Client: The target is signal recognition particle 19 kDa protein: MRKLDKFIIWPVYFDINKTRKEGRRVPKNLAVVSPKILEVKEAADKLGLENEVNLEAHFPKMPWAKMGMLMVEKRESKEELIQDLARHLQKIKSQQAAQLAKR

The starting nanobody, numbered sequentially, is: QVQLQESGGGLVQPGGSLRLSCAASGFTFSDENMYWVRQAPEKGLEWVSTISDDGSKTYYKDSVKGRFTVSRDNAKNTLYLQMNSLKPEDAAQYYCAKEAGDEVPENYDGAFLYYRGQGTQVTVSS

Here is the predicted structure of the unmutated complex.
Amino acid sequence: MRKLDKFIIWPVYFDINKTRKEGRRVPKNLAVVSPKILEVKEAADKLGLENEVNLEAHFPKMPWAKMGMLMVEKRESKEELIQDLARHLQKIKSQQAAQLAKR
Amino acid sequence: QVQLQESGGGLVQPGGSLRLSCAASGFTFSDENMYWVRQAPEKGLEWVSTISDDGSKTYYKDSVKGRFTVSRDNAKNTLYLQMNSLKPEDAAQYYCAKEAGDEVPENYDGAFLYYRGQGTQVTVSS
Repeated sequence: MRKLDKFIIWPVYFDINKTRKEGRRVPKNLAVVSPKILEVKEAADKLGLENEVNLEAHFPKMPWAKMGMLMVEKRESKEELIQDLARHLQKIKSQQAAQLAKR
Repeated sequence: QVQLQESGGGLVQPGGSLRLSCAASGFTFSDENMYWVRQAPEKGLEWVSTISDDGSKTYYKDSVKGRFTVSRDNAKNTLYLQMNSLKPEDAAQYYCAKEAGDEVPENYDGAFLYYRGQGTQVTVSS
């Protein structure tokens, strides 16, 4: 009963301004600035993955901040999932930046 | 088989002091960051303090800074919390905790993915 049937994904996995010891799980060239939980959820949705968000969750290493967590169905390895999410998250952040530039 | 056993709680007057201890086993204590969390009646679990695996970095909830000191003795597998200048708002069940990683503990509260012990009660009353 202690094993989760889903992978836990934290926004900090993708944060370019965090070290791996602080929680980043991707190389900086796959990372983004200030990843937010709902952006990570959007990336999972675009991948067609069943997922559930817990907005009340605190990342264990940063318990003072409620960053939220995403629980994602296991379809591939956790490392493959993290890389796929990172690439889609980069697209999401790039689209946001392009829209701000058009203002 | 993570085991955490908290002790040192009790009844103290406002302004008093208590020192909590936590005996740890079932994992390599010196490889883990450790946490103190607490729960007041009818409230959710609240983070209090963090100490890094080697003890070099400590972090505190703002309301306890300057009053509480977290420490660890890796040779004895023991975590400590020195609580000074206690206030009624500090009354709670105090838990020693470690990260659960990718596992969901049986006593998960929905907010913190920590393994924690049974806790020790701190009561502050005049």

Consultant: All structures and binding effects discussed here are computed, not measured.

Client: What does Glu103Gln/Gly110Tyr/Ala111Phe do in the binder's CDR3?

Consultant: It ranks worse than the start, which remains our reference. Gly110 and Ala111 make backbone hydrogen bonds to target Asn54 and His58; both vanish, as does Glu103's faint contact, and the binder shifts. The bulky rings may not fit there.

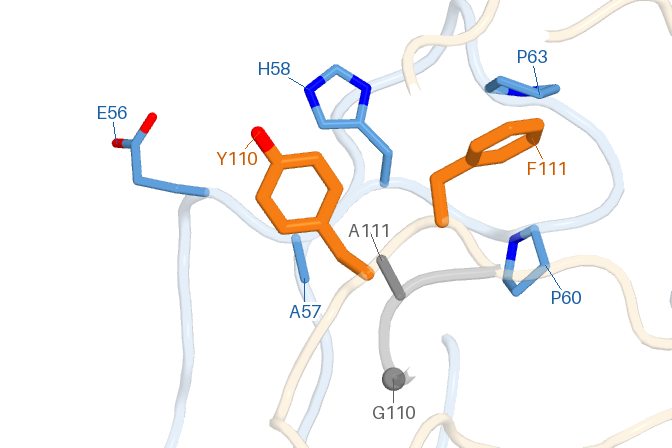
Gly110Tyr/Ala111Phe near target His58 and Pro60, with old side chains gray, new ones orange and target residues blue. Only one of the repeated predictions is pictured each time, with dashes for its possible hydrogen bonds; a bond that most other predictions lack is treated as absent in the text.

Client: And Tyr59Leu/Tyr108Leu/Tyr114Ser, across CDR2 and CDR3?

Consultant: That underperforms badly in silico. The tyrosines meet target Trp64, Asn54 and Pro60, respectively. Without them the binder cannot be placed reliably, and no single replacement can be blamed.

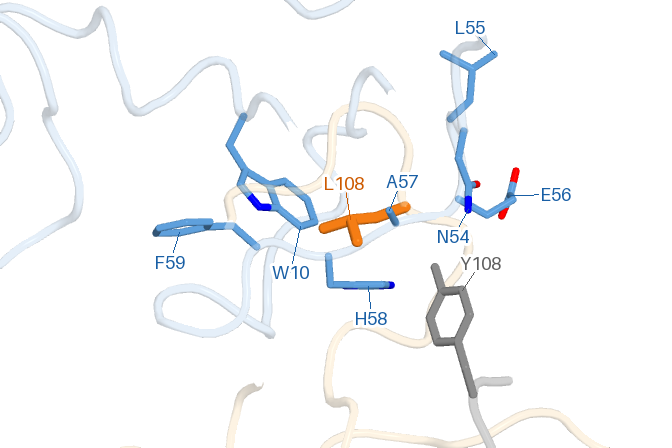
Tyr108Leu overlaid on the earlier pose, near target Trp10 and Asn54.

Client: What about Tyr59Arg alone?

Consultant: It is predicted to strengthen binding and becomes the reference. Both side chains rest against Trp64 in a target loop. Arginine's flat, positive end may favor that ring through a cation–π interaction.

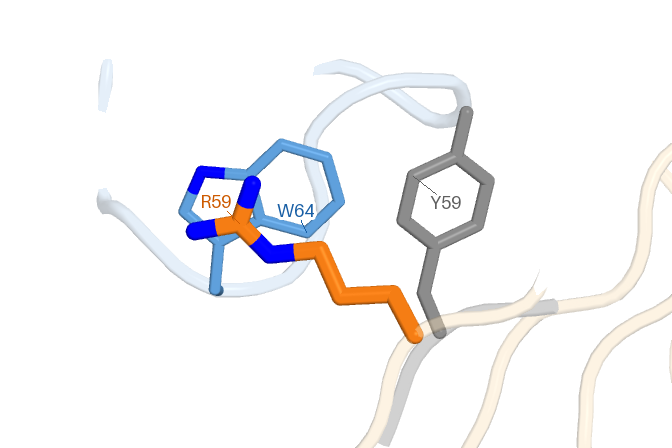
Tyr59Arg beside target Trp64.

Client: Then Arg59Met?

Consultant: It comes out far behind in the prediction. Methionine still touches target Trp64, so contact alone doesn't explain this. A flat, polar group, which tyrosine and arginine share, may matter.

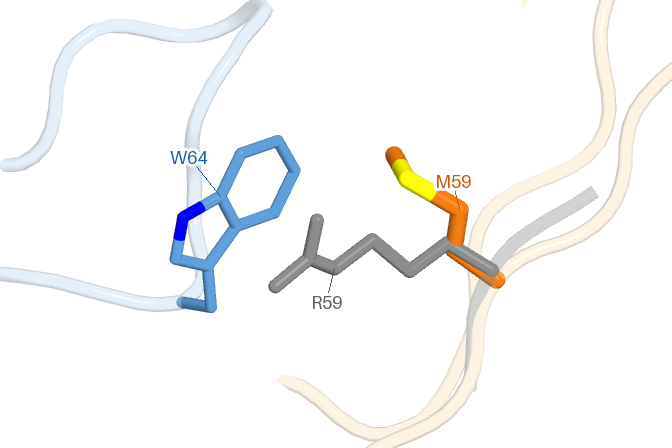
Arg59Met beside target Trp64.

Client: How does Tyr108Phe fare in CDR3?

Consultant: It ranks better and is carried forward. Removing the hydroxyl ends a hydrogen bond to target Asn54, leaving only glancing contact with Asn54 and Met69. Those contacts don't account for the gain.

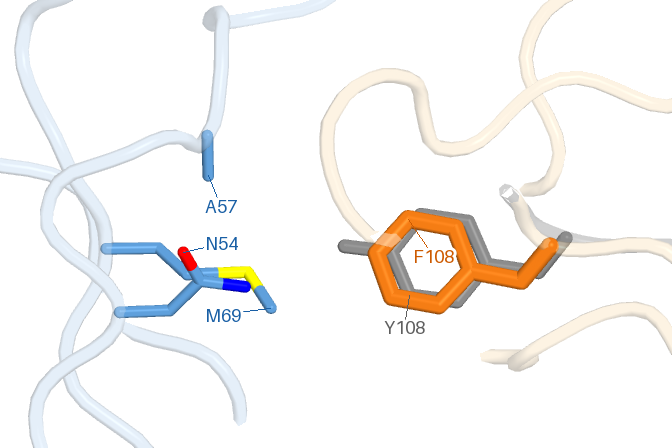
Tyr108Phe near target Asn54 and Met69.

Client: What follows from Arg59His/Val104Ile/Ala111Asn?

Consultant: This step is predicted to boost binding greatly, giving a new reference. His59 stays against target Trp64, while the larger Ile104 reaches target Ile8 as well as Leu4. Asn111 keeps the backbone bond to target His58, adding a hydrogen bond to Asn54 and contact with Glu56. Elsewhere, binder Asp102 gains a salt bridge to target Arg25, though some packing is lost. No replacement can take the credit alone.

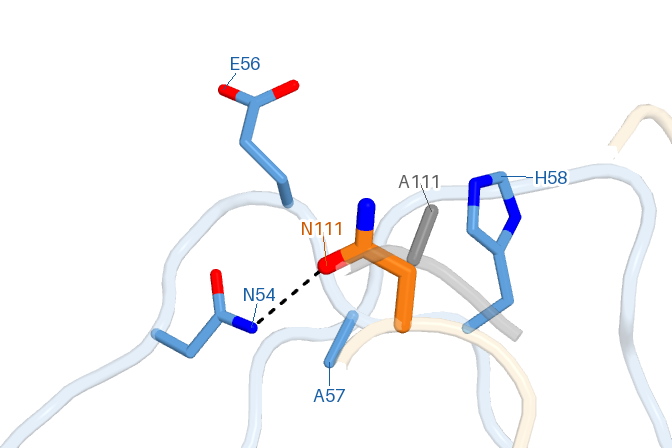
Ala111Asn among target Asn54, Glu56 and His58.

Client: And Phe112Tyr/Leu113Pro/Tyr114Arg, late in CDR3?

Consultant: It ranks far worse. The binder shifts, residue 112 moves from target His58 to Pro60, and Pro113 lacks leucine's contact with target Ile8. Arg114 still bonds to the backbone of target Pro60 but loses the packing there. Proline may also distort the binder's loop.

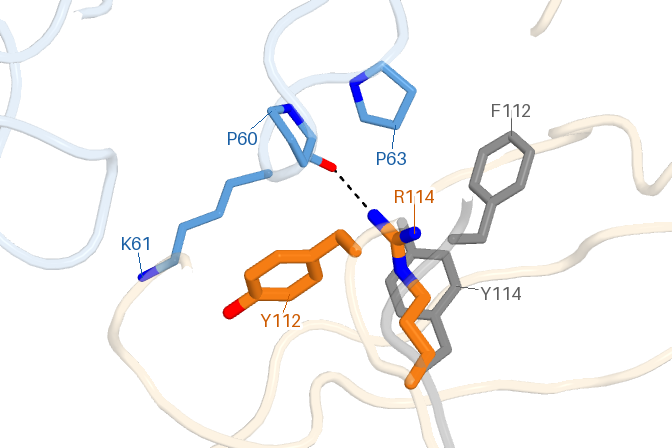
Phe112Tyr/Tyr114Arg near target Pro60 and Lys61, with the old binder overlaid on the new pose.

Client: What about Asp53Asn/His59Gln/Phe108Val?

Consultant: Binding is predicted to weaken sharply. In the reference, CDR2's Asp53 pairs with target Lys21, His59 meets target Trp64, and Phe108 now lies against target Leu4 and Met69. The variant has no dependable placement, so its contacts are unknown.

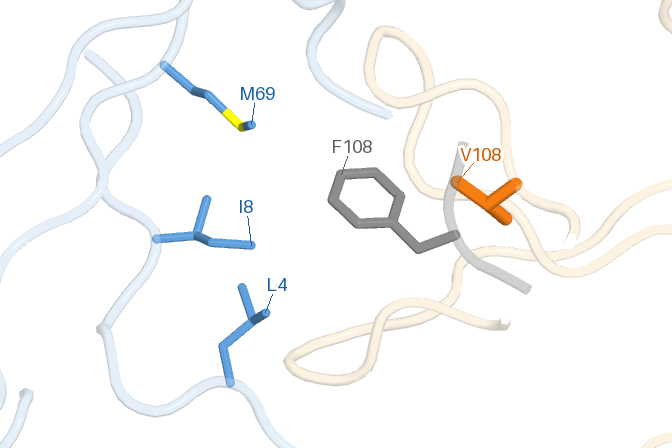
Phe108Val near target Leu4, Ile8 and Met69.

Client: How about Glu99Leu in CDR3?

Consultant: It falls far behind in the prediction. Leucine retains contact with target Pro60 and Lys61 but cannot form glutamate's salt bridge to that lysine, and the pose moves. The charge probably helps position the binder.

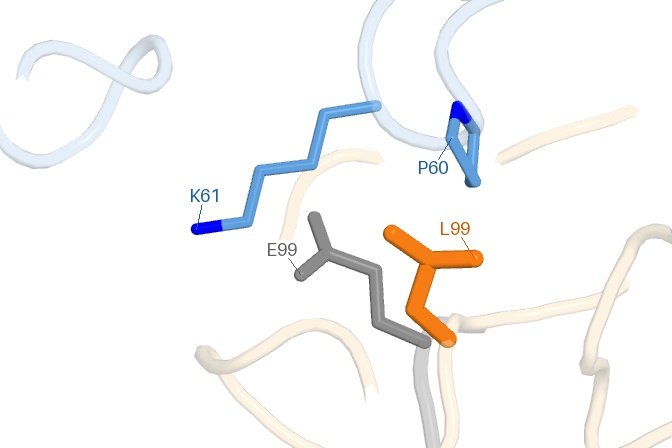
Glu99Leu by target Pro60 and Lys61, with the old binder superimposed on the new pose.

Client: And Asn33Gln/Leu113Val/Tyr114Gln?

Consultant: That combination ranks much worse. The binder sits differently, with CDR1's Gln33 bonding to the backbone of target Lys61, which asparagine only grazes. Residues 113 and 114 let go of target Ile8 and Pro60, plausibly outweighing the new bond.

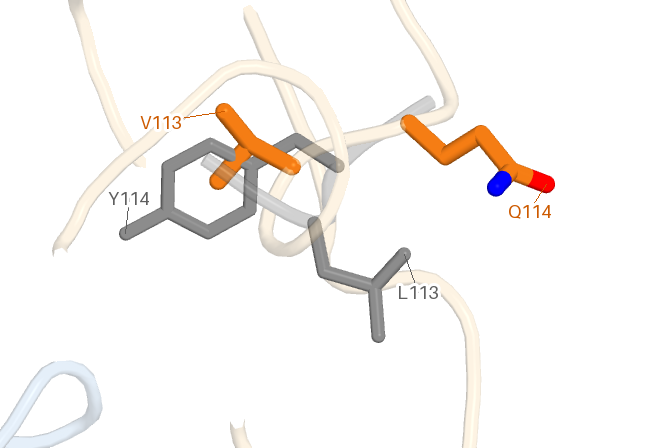
Leu113Val/Tyr114Gln, with the old binder overlaid on the new pose and no target residue close enough to show.

Client: What does Asn111Glu do?

Consultant: It is predicted to diminish binding greatly. Glutamate gains a salt bridge to target Lys66, but loses the hydrogen bond to target Asn54 and puts negative charge beside Glu56. Repulsion and the missing bond likely dominate.

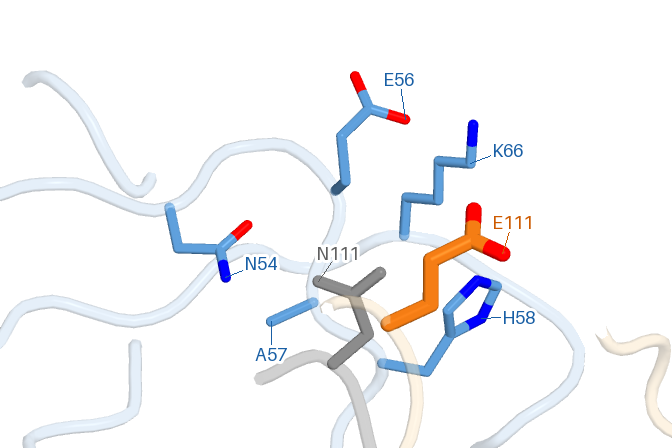
Asn111Glu among target Asn54, Glu56 and Lys66.

Client: And Asn111Gly/Phe112Tyr/Tyr114Phe?

Consultant: This step strongly underperforms in silico. Glycine keeps only the backbone bond to target His58. Phe114 still touches target Pro60 but has no hydroxyl to bond to its backbone. Tyr112 adds contact with target Pro63, apparently too little to compensate.

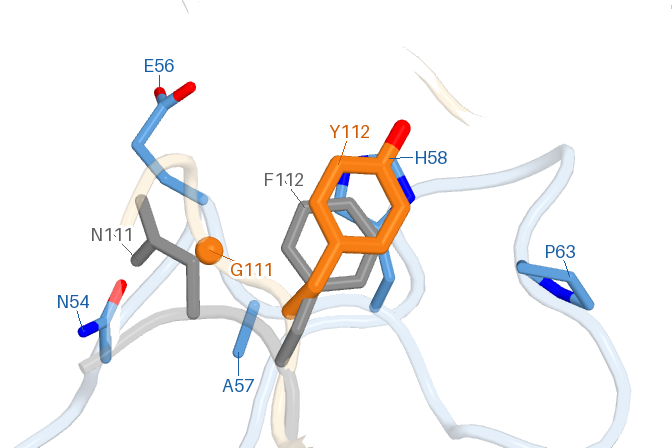
Asn111Gly/Phe112Tyr near target Asn54, His58 and Pro63.

Client: What happens with Asp102Arg in CDR3?

Consultant: It ranks far worse. Aspartate bridges to target Arg25 and Lys78, which would probably repel arginine. The binder adopts another pose, where Arg102 makes a backbone hydrogen bond to target Lys61.

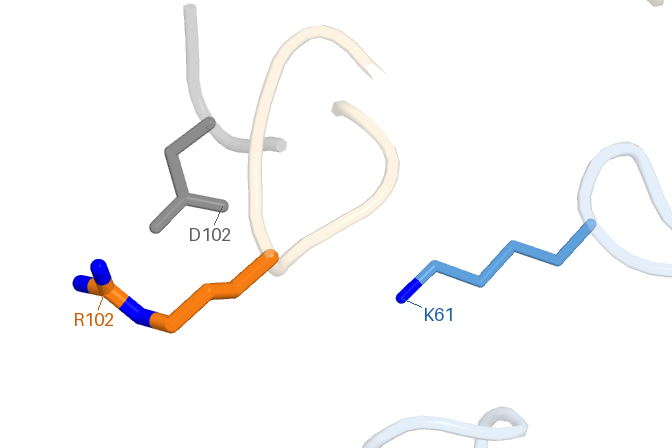
Asp102Arg near target Lys61, with the old binder overlaid on the new pose.

Client: And Glu99Trp?

Consultant: The prediction puts it far behind. Tryptophan touches target Phe59 in addition to Pro60 and Lys61, but forfeits the salt bridge. As with leucine, nonpolar contact seems a poor substitute for charge.

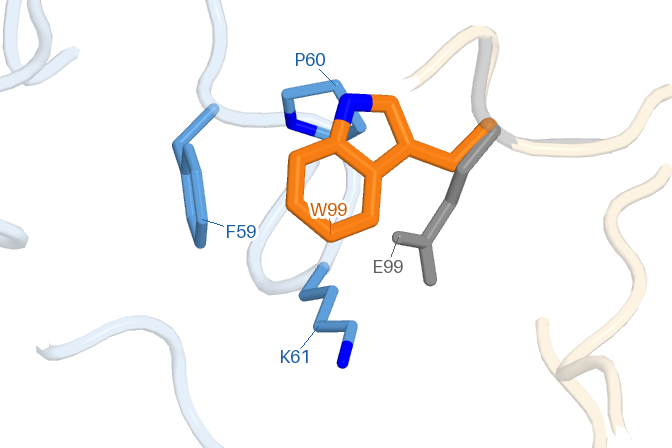
Glu99Trp beside target Phe59, Pro60 and Lys61.

Client: How does Phe108Ile compare?

Consultant: It is predicted to weaken binding substantially. Phenylalanine lies against target Leu4 and Met69, whereas isoleucine finds no lasting contact. Both are hydrophobic, so the ring's reach and shape probably matter.

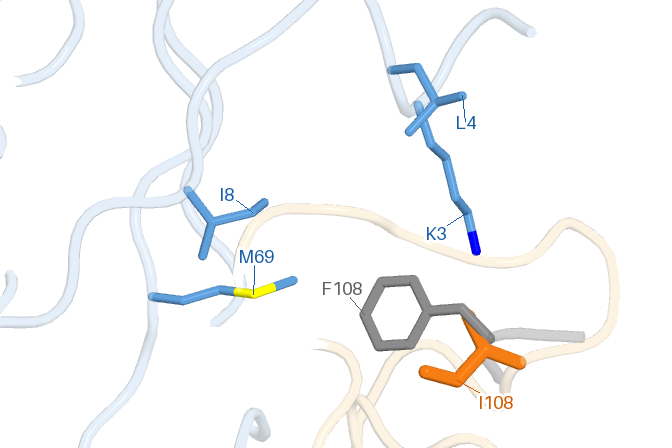
Phe108Ile near target Leu4, Ile8 and Met69.

Client: What about His59Tyr/Asn111Ala/Tyr114Leu?

Consultant: It underperforms heavily in silico. This restores the starting residues facing target Trp64 and His58 while removing the tyrosine at target Pro60. No trustworthy pose emerges, leaving the cause unresolved.

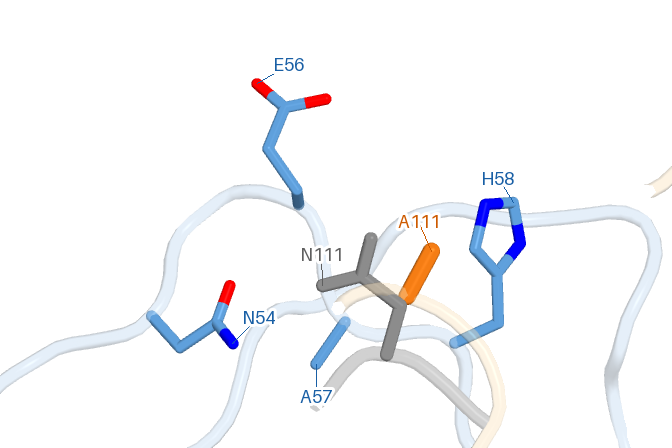
Asn111Ala near target Asn54, Glu56 and His58.

Client: And Tyr114Leu by itself?

Consultant: It ranks far worse. Leucine preserves contact with target Pro60 but loses the hydrogen bond to its backbone, suggesting that this site favors a ring bearing a hydroxyl.

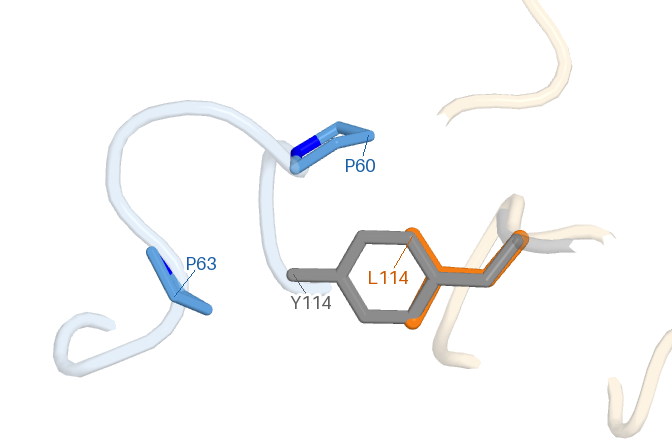
Tyr114Leu beside target Pro60 and Pro63.

Client: Which design leads overall?

Consultant: The one carrying Tyr59His/Val104Ile/Tyr108Phe/Ala111Asn, which far outperforms the start in silico and has a confidently predicted interface: QVQLQESGGGLVQPGGSLRLSCAASGFTFSDENMYWVRQAPEKGLEWVSTISDDGSKTHYKDSVKGRFTVSRDNAKNTLYLQMNSLKPEDAAQYYCAKEAGDEIPENFDGNFLYYRGQGTQVTVSS

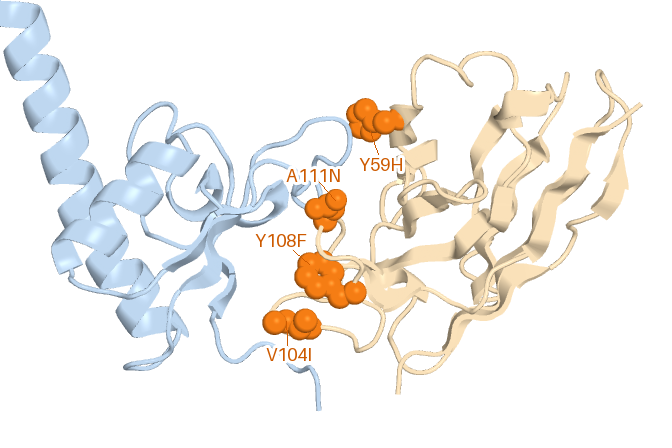
The final complex, with the target pale blue, the binder pale orange and side chains differing from the start as orange spheres.

Client: What does this target want from a binder?

Consultant: The predictions favor an interface led by CDR3. Single replacements support acidic Glu99 facing target Lys61 and acidic Asp102 facing target Arg25 and Lys78. They also support aromatic Phe108 against target Leu4 and Met69, neutral, polar Asn111 bonding to target Asn54, and Tyr114 both packing and hydrogen bonding at target Pro60.

Binder position 59 appears to suit a flat, polar side chain against target Trp64. Hydrophobic Ile104 and Leu113 cover target Ile8, though neither is changed alone. Binder Tyr35 and Trp47, never varied, line the target loop from Pro60 to Trp64.

The predictions disfavor hydrophobic replacements at binder position 99, positive charge at 102, negative charge at 111, methionine at 59, and aliphatic side chains at 108 or 114. Less certainly, they also argue against bulky rings at 110 and 111, where the binder's backbone bonds to the target.